Student: One glutamine on a strand of our target, a YolD-like family protein from Paenibacillus macquariensis, is modelled making hydrogen bonds to both side chain and backbone atoms of a nanobody. Here are the two chains, numbered sequentially rather than by an antibody scheme.

Target: MNAVPKPSGKKSTVSRPKRDDFELEELAEKIGEAKESSKRLRFVVWRNNDLIEGIVTELEPATQRVHIQTRDNGLLKILFIDILRADNIE

Starting nanobody: QVQLVESGGGLVQAGGSLRLSCAASGFTTRLYIMWWYRQAPGKEREWVAAISLVGSQIWYADSVKGRFTISRDNAKNTVYLQMNSLKPEDTAVYYCNVRNLARLSDEDQYWGQGTQVTVSA

Predicted complex (target, then binder):
Amino acid sequence: MNAVPKPSGKKSTVSRPKRDDFELEELAEKIGEAKESSKRLRFVVWRNNDLIEGIVTELEPATQRVHIQTRDNGLLKILFIDILRADNIE
Amino acid sequence: QVQLVESGGGLVQAGGSLRLSCAASGFTTRLYIMWWYRQAPGKEREWVAAISLVGSQIWYADSVKGRFTISRDNAKNTVYLQMNSLKPEDTAVYYCNVRNLARLSDEDQYWGQGTQVTVSA
Repeated sequence: MNAVPKPSGKKSTVSRPKRDDFELEELAEKIGEAKESSKRLRFVVWRNNDLIEGIVTELEPATQRVHIQTRDNGLLKILFIDILRADNIE
Repeated sequence: QVQLVESGGGLVQAGGSLRLSCAASGFTTRLYIMWWYRQAPGKEREWVAAISLVGSQIWYADSVKGRFTISRDNAKNTVYLQMNSLKPEDTAVYYCNVRNLARLSDEDQYWGQGTQVTVSA
């Protein structure tokens, strides 16, 4: 008897991509500007294969989390350093 | 390498005002959030206000909203805390702190030595 369940985890052993300080400063500035303008952005998040789209409502300094209000998945709280890229939508 | 020096504390009557300064040096990036914390005798240290150096975001604790204003002068690498309508419960040692928003641990976090604020009834 050999059950054929697929592995439950797709835990990545890949470390978070490094970005230099200038790249991270640019990301922080874009997120801050998007919050002030209530502009929707498309986010690429480390260890998340789904693109996240939403409006930045807050950068919470005590937890270092960016709060993103999505249409379908409610309010998400994502570590700043886990956001790999933020793109304009249209 | 980063150094923080607080000043501007003192004794003031309830209802009065003080302005604290935090002079900073040694920054190599703008990824810092600068914080004011306070600690009253017998209490846990608590944050009261913060400002990011990139994106110009500002935060206040509920207990000080409307009374305290944080600001900065980039030319002098100085952050200010304007404290108005002071109450005896604002009595504490006030600390300046910086923390890199892209770091998850206490690496690249720094504290000043503190400045005493005493508000008499």

What does the site around that glutamine look like?

Tutor: It is target Gln64, held by the binder's CDR3, which also covers target Leu79, Phe80 and Ile81. CDR1 lies against an acidic helix bearing target Asp21, Glu25 and Glu29, and joins CDR2 around target Pro61. All structures and outcomes here come from computational predictions assessed at the interface, with nothing measured.

Student: What happens when binder Arg99, in CDR3, is mutated to Lys?

Tutor: Predicted affinity is higher, and this variant becomes the running best. Arginine hydrogen-bonds to target Gln64, whereas lysine only grazes it in this model, so the contacts do not explain the gain.

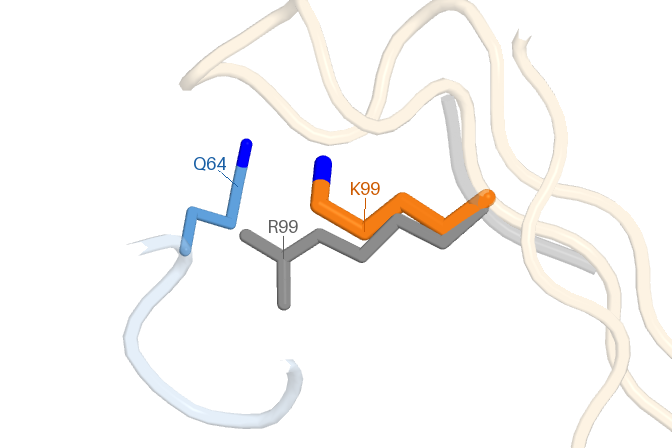
Arg99 to Lys beside target Gln64, with the old side chain in gray, the new one in orange and the target in blue. In every panel, a dashed line is a polar contact in that particular model; the discussion ignores those that don't recur across predictions.

Student: And Leu31 to Arg in CDR1, with Trp59 to Val in CDR2?

Tutor: The pair is computed to be strongly unfavorable, and no reliable pose emerges. Leu31 rests against target Asp21, Leu24 and Glu25. Trp59 covers target Leu59 and Pro61 and hydrogen-bonds to target Glu58 and the Leu59 backbone. Arginine may fit poorly despite the nearby acids, and valine lacks tryptophan's broad ring and hydrogen-bond donor, so either could be responsible.

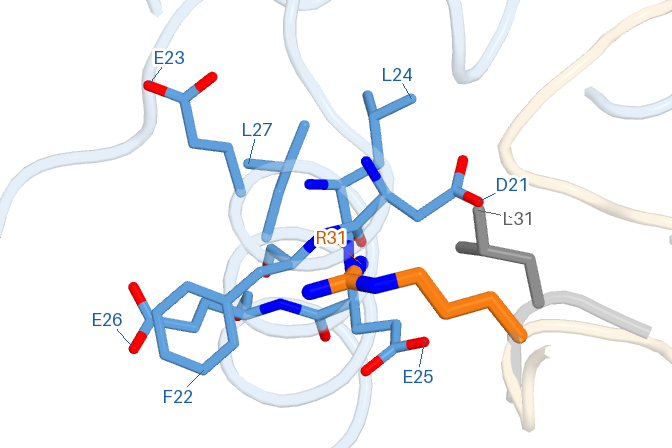
Leu31 to Arg, laid onto the earlier design's pose, beside target Asp21, Leu24 and Glu25.

Student: What about Ser56 to Arg and Trp59 to Met in CDR2, plus Ala102 to Ile in CDR3?

Tutor: Predicted affinity is much lower, and the binder cannot be placed with confidence. In the running best, Ser56 has no steady partner and Ala102 sits against target Phe80. Losing the tryptophan ring or crowding that phenylalanine might do the damage, but the effects cannot be separated.

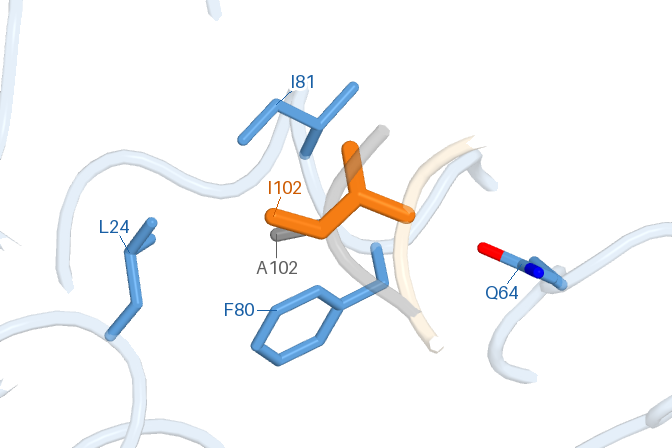
Ala102 to Ile among target Leu24, Gln64, Phe80 and Ile81.

Student: How does Arg103 to Lys, in CDR3, fare?

Tutor: Predicted affinity is about the same, so the running best keeps arginine. Both residues hydrogen-bond to target Gln64 through their backbone, which probably explains why one positive side chain can stand in for the other.

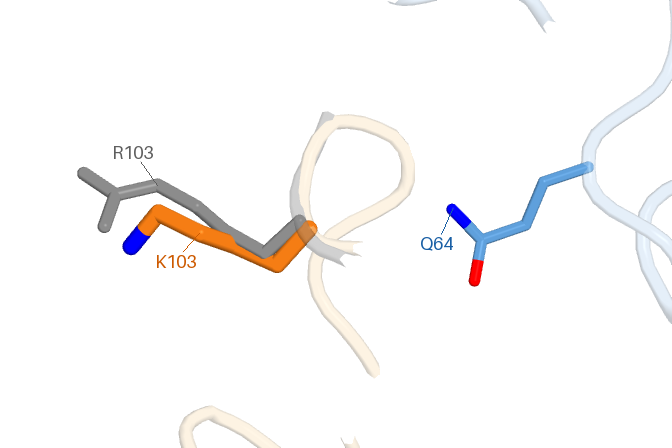
Arg103 to Lys next to target Gln64.

Student: What of Gln57 to Ile in CDR2, with Leu104 to Pro in CDR3?

Tutor: That is computed to be very unfavorable. Isoleucine still touches target Leu59 but gives up glutamine's hydrogen bonds to target Lys35 and Glu36. Proline keeps contact with target Leu79 and loses target Ile81. A backbone bond to target Gln64 also shifts from binder Leu101 to Asn100, suggesting that the rigid proline may reshape the loop.

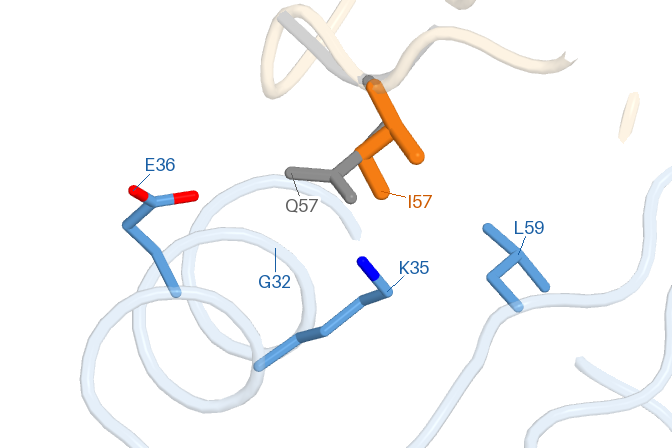
Gln57 to Ile near target Lys35, Glu36 and Leu59.

Student: Suppose the mutations are Leu31 to Ile and Ser56 to Gly?

Tutor: The variant has far lower predicted affinity and no trustworthy pose. Isoleucine branches nearer the backbone, which could spoil leucine's fit against target Asp21, Leu24 and Glu25. Ser56 has no stable contact to lose, though glycine could loosen CDR2.

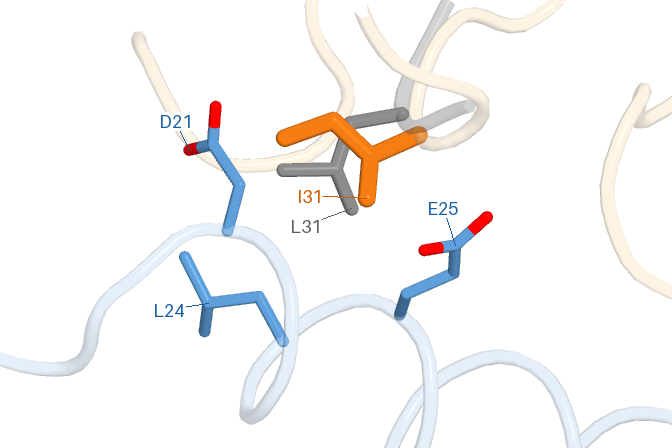
Leu31 to Ile beside target Asp21, Leu24 and Glu25.

Student: And Val54 to Gly in CDR2, with Ala102 to Thr?

Tutor: Predicted affinity is much lower, with the binding position left uncertain. Glycine removes the side chain that lies against target Ala28 and Glu29, while threonine brings a larger, polar group to where alanine meets target Phe80. Either might weaken the packing.

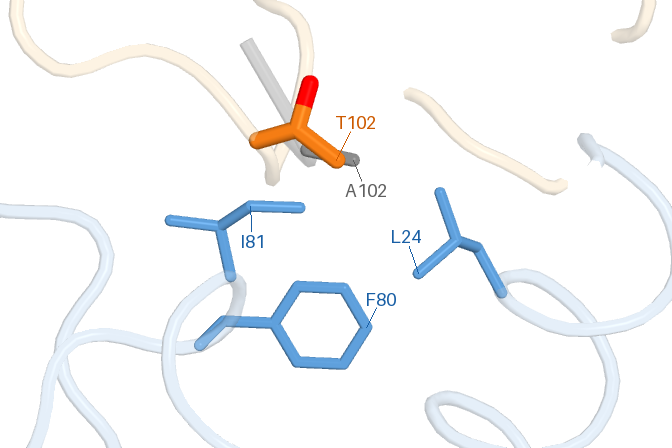
Ala102 to Thr near target Leu24, Phe80 and Ile81.

Student: What comes of Gly55 to Leu in CDR2, with Leu104 to Ile?

Tutor: The pair is computed to be favorable, and both enter the running best. Leu55 reaches target Ala28 and Leu59, where glycine has no lasting contact, and binder Val54 now also meets target Glu25. Ile104 covers target Leu79 and Ile81 just as leucine does. Extra buried nonpolar surface is a plausible cause, though neither mutation is tested alone.

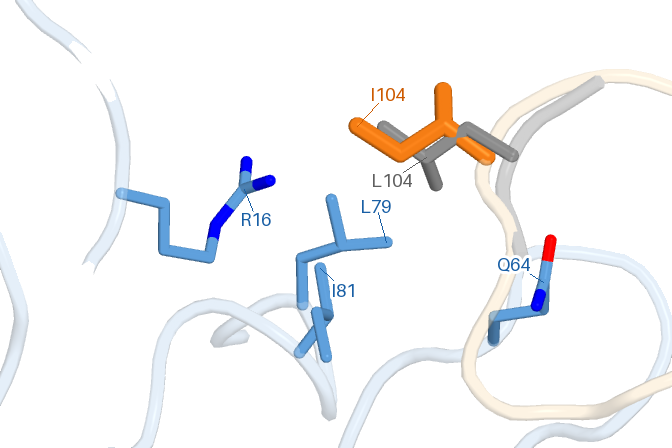
Leu104 to Ile among target Arg16, Gln64, Leu79 and Ile81.

Student: On that design, what does Ser56 to Gly do by itself?

Tutor: It lowers predicted affinity, so serine stays. Serine only brushes target Glu36 and glycine makes no steady contact, so the cost may come from a more flexible loop.

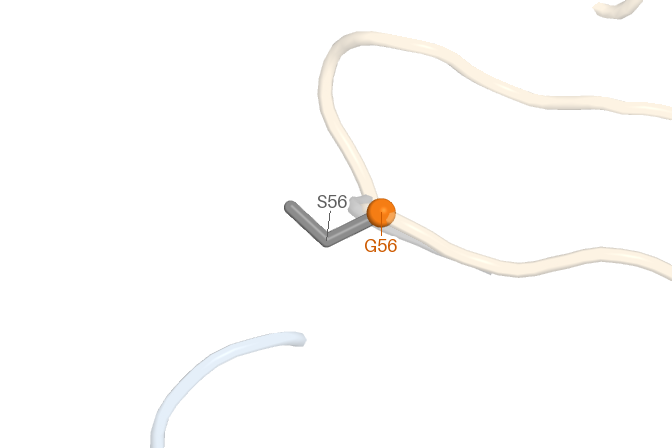
Ser56 to Gly, with no target residue near enough to be drawn.

Student: How about Leu101 to Phe, in CDR3?

Tutor: It is computed to be roughly neutral, and leucine is retained. Phenylalanine preserves the backbone bond to target Gln64 and the contact with target Phe80, and it also reaches target Ala28. An added contact need not bring a gain.

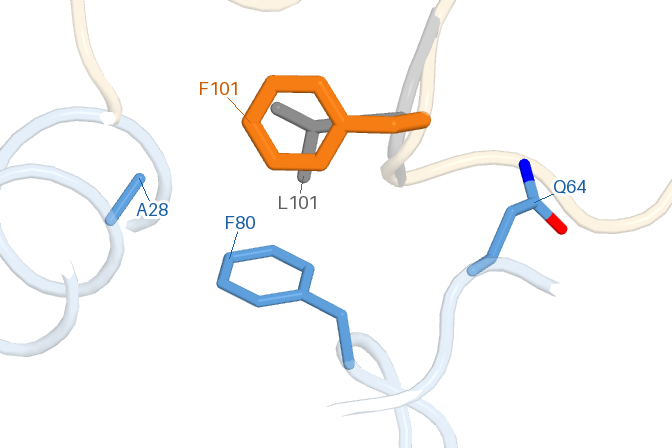
Leu101 to Phe with target Ala28, Gln64 and Phe80.

Student: And Gln57 to Asp together with Lys99 to His?

Tutor: Predicted affinity is far lower. Aspartate forms a salt bridge with target Lys35 but loses glutamine's packing against that lysine and target Leu59. Lys99 does hydrogen-bond to target Gln64 in the current running best, whereas histidine hardly reaches it. The new charge pair apparently cannot make up for what the shorter side chains surrender.

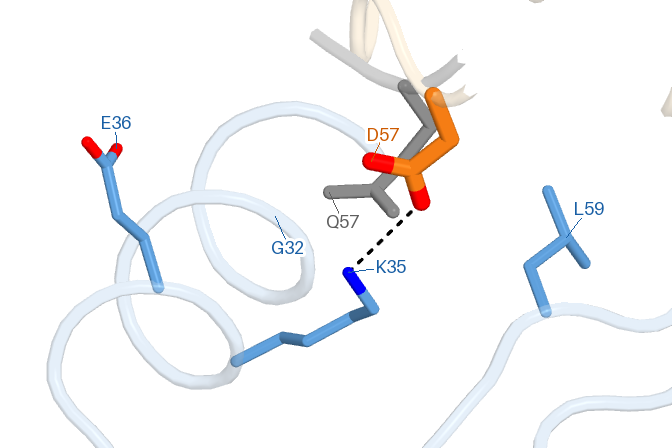
Gln57 to Asp near target Lys35, Glu36 and Leu59.

Student: What about Arg30 to Asn and Ile33 to Ser in CDR1, with Ala102 to Ile?

Tutor: The combination is computed to be highly unfavorable and yields no dependable pose. Arg30 forms salt bridges with target Glu25 and Glu29, which neutral asparagine cannot do. Serine offers target Pro61 less nonpolar surface than Ile33, and Ile102 may crowd target Phe80. Any of these could contribute.

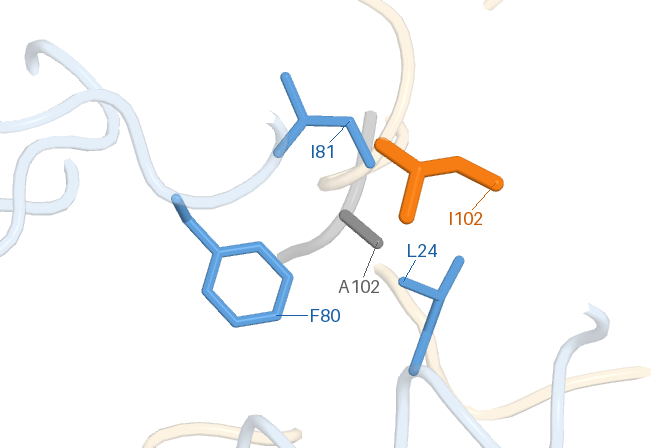
Ala102 to Ile beside target Leu24, Phe80 and Ile81.

Student: What follows from Ser52 to Leu and Leu55 to Thr in CDR2, plus Arg103 to Lys?

Tutor: Predicted affinity is higher, and all three pass into the running best. Leu52 lightly touches target Leu59, where serine has no steady contact. Thr55 trades packing against target Ala28 and Leu59 for glancing contact with target Ala28 and Glu29, and Lys103 keeps the backbone bond to target Gln64.

Elsewhere, binder Trp59 regains its hydrogen bond to target Glu58 and binder Leu101 settles against target Leu59 and Gln64, while binder Leu31, Val54 and Gln57 lose some packing. The benefit may therefore be indirect, arising from how the loops sit.

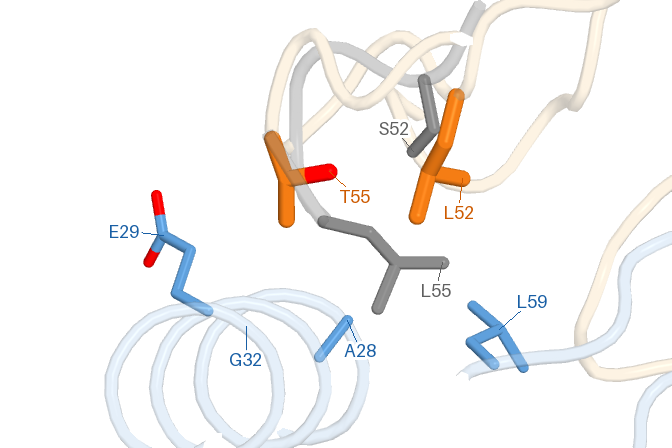
Leu55 to Thr and Ser52 to Leu near target Ala28, Glu29, Gly32 and Leu59.

Student: How do Ile33 to Phe, Leu52 to Met and Trp59 to Arg fare?

Tutor: Together they are computed to be strongly unfavorable. Phe33 still meets target Pro61, and Met52 stays marginal. Arg59 makes a salt bridge with target Glu58 but loses tryptophan's packing against target Leu59 and Pro61, along with the bond to the target backbone. Binder Lys99 also loses its bond to target Gln64. Charge seems a poor replacement for the ring, although the other mutations may share the cost.

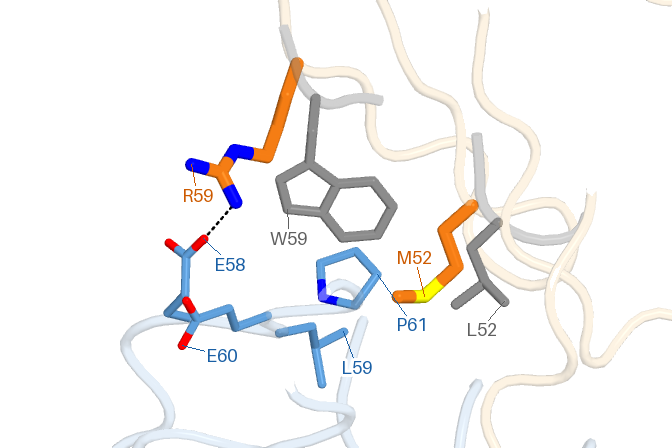
Trp59 to Arg and Leu52 to Met beside target Glu58, Leu59 and Pro61.

Student: And Trp35 to Ile in CDR1, with Trp59 to Leu and Lys99 to Thr?

Tutor: This variant has lower predicted affinity. Ile35 keeps contact with target Pro61 but loses target Ala62, and Thr99 touches target Gln64 without a hydrogen bond. The backbone bonds from binder Leu101 and Lys103 to that glutamine also disappear. The leucine replacing Trp59 still covers target Leu59 and Pro61 but makes no hydrogen bonds. New packing by binder Tyr37 and Trp47 seems insufficient to offset these losses.

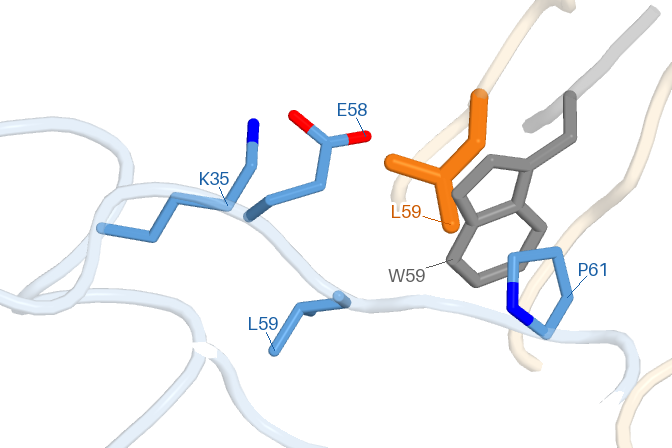
Trp59 to Leu with target Lys35, Glu58, Leu59 and Pro61.

Student: What does Leu31 to Ala do?

Tutor: It makes predicted affinity much lower. Leucine lies against target Leu24 and Glu25, while alanine scarcely touches the glutamate, and binder Arg30 loses its salt bridge to target Glu29. Leucine's bulk probably helps seat CDR1 on the helix.

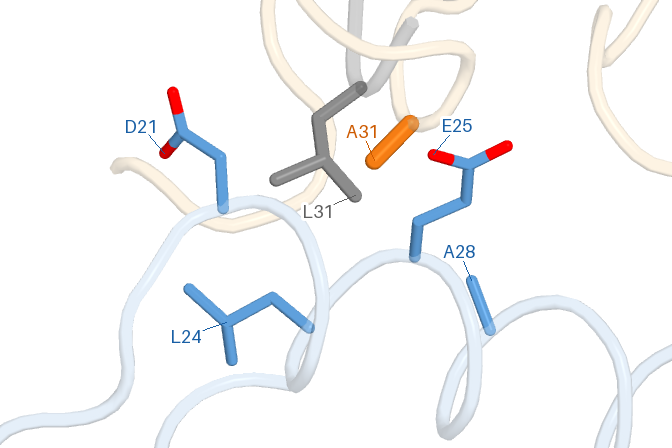
Leu31 to Ala beside target Asp21, Leu24, Glu25 and Ala28.

Student: And Leu31 to Ile with Asn100 to Ser in CDR3?

Tutor: That pair is computed to be unfavorable. Isoleucine keeps leucine's partners and adds target Phe80. Ser100 makes a backbone bond to target Gln64, which asparagine only skims, but binder Lys99 and Leu101 lose their bonds to it, and binder Ala102 leaves target Phe80. The CDR3 rearrangement may be the cost, and either mutation could cause it.

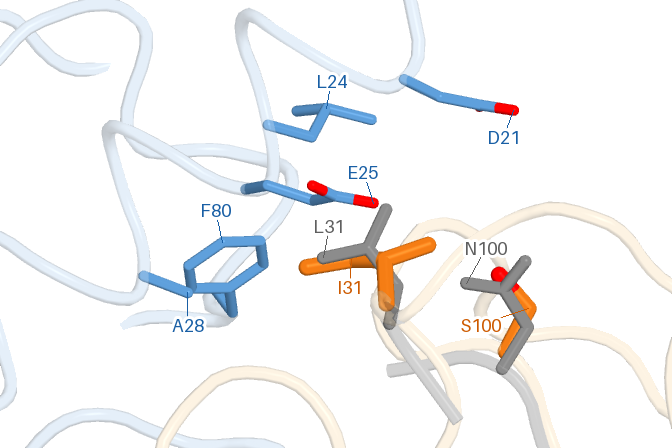
Leu31 to Ile and Asn100 to Ser with target Leu24, Glu25 and Phe80.

Student: What about Ile33 to Tyr?

Tutor: Predicted affinity is far lower. Tyrosine keeps the contact with target Pro61 and adds a hydrogen bond to the backbone of target Leu59. However, target Gln64 loses its bond from binder Lys99 and its packing with binder Leu101, so the larger ring may displace CDR3.

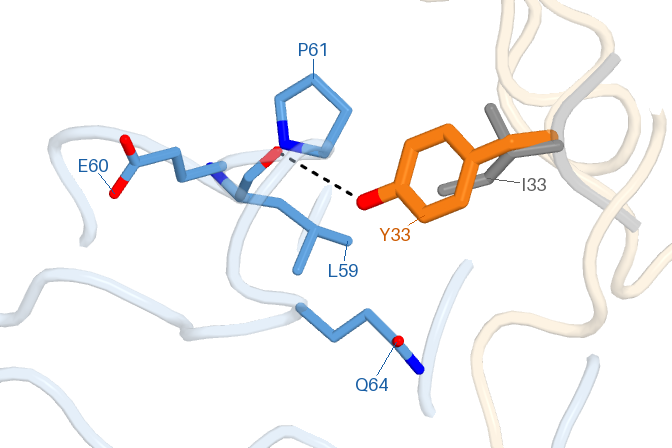
Ile33 to Tyr near target Leu59, Pro61 and Gln64.

Student: Which design is best overall?

Tutor: The one carrying Ser52 to Leu, Gly55 to Thr, Arg99 to Lys, Arg103 to Lys and Leu104 to Ile. Its predicted affinity is much higher than the starting nanobody's, and its interface is modelled with confidence.

Final nanobody: QVQLVESGGGLVQAGGSLRLSCAASGFTTRLYIMWWYRQAPGKEREWVAAILLVTSQIWYADSVKGRFTISRDNAKNTVYLQMNSLKPEDTAVYYCNVKNLAKISDEDQYWGQGTQVTVSA

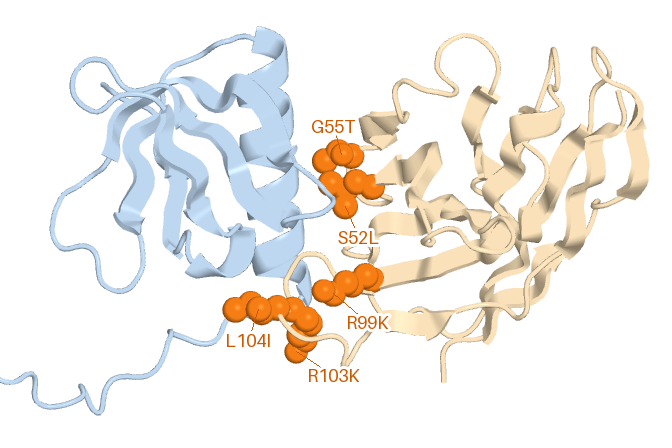
The whole final complex, with the target in pale blue, the binder in pale orange and side chains that differ from the start as orange spheres.

Student: So what does this target want from a binder?

Tutor: Along the acidic helix, the predictions favor leucine at binder position 31 against target Leu24 and Glu25, beside a positive Arg30 that pairs with target Glu25 and Glu29. Around target Pro61, they favor a compact, nonpolar Ile33 and the broad rings of binder Trp35 and Trp59, with a polar Gln57 nearby. Every variant replacing Trp59 has lower predicted affinity, though each also carries other mutations.

In CDR3, they favor Lys99 and a loop whose backbone hydrogen-bonds to target Gln64 from positions 101 and 103. A small Ala102 and nonpolar side chains at 101 and 104 cover target Leu79, Phe80 and Ile81. Position 101 accepts leucine or phenylalanine, and 103 accepts arginine or lysine. Binder Leu52, Thr55 and Ile104 are supported only in combinations.

The clearest predictions are against alanine at 31, tyrosine at 33 and glycine at 56. They also discourage trading established packing, or the bonds around target Gln64, for a new salt bridge or hydrogen bond.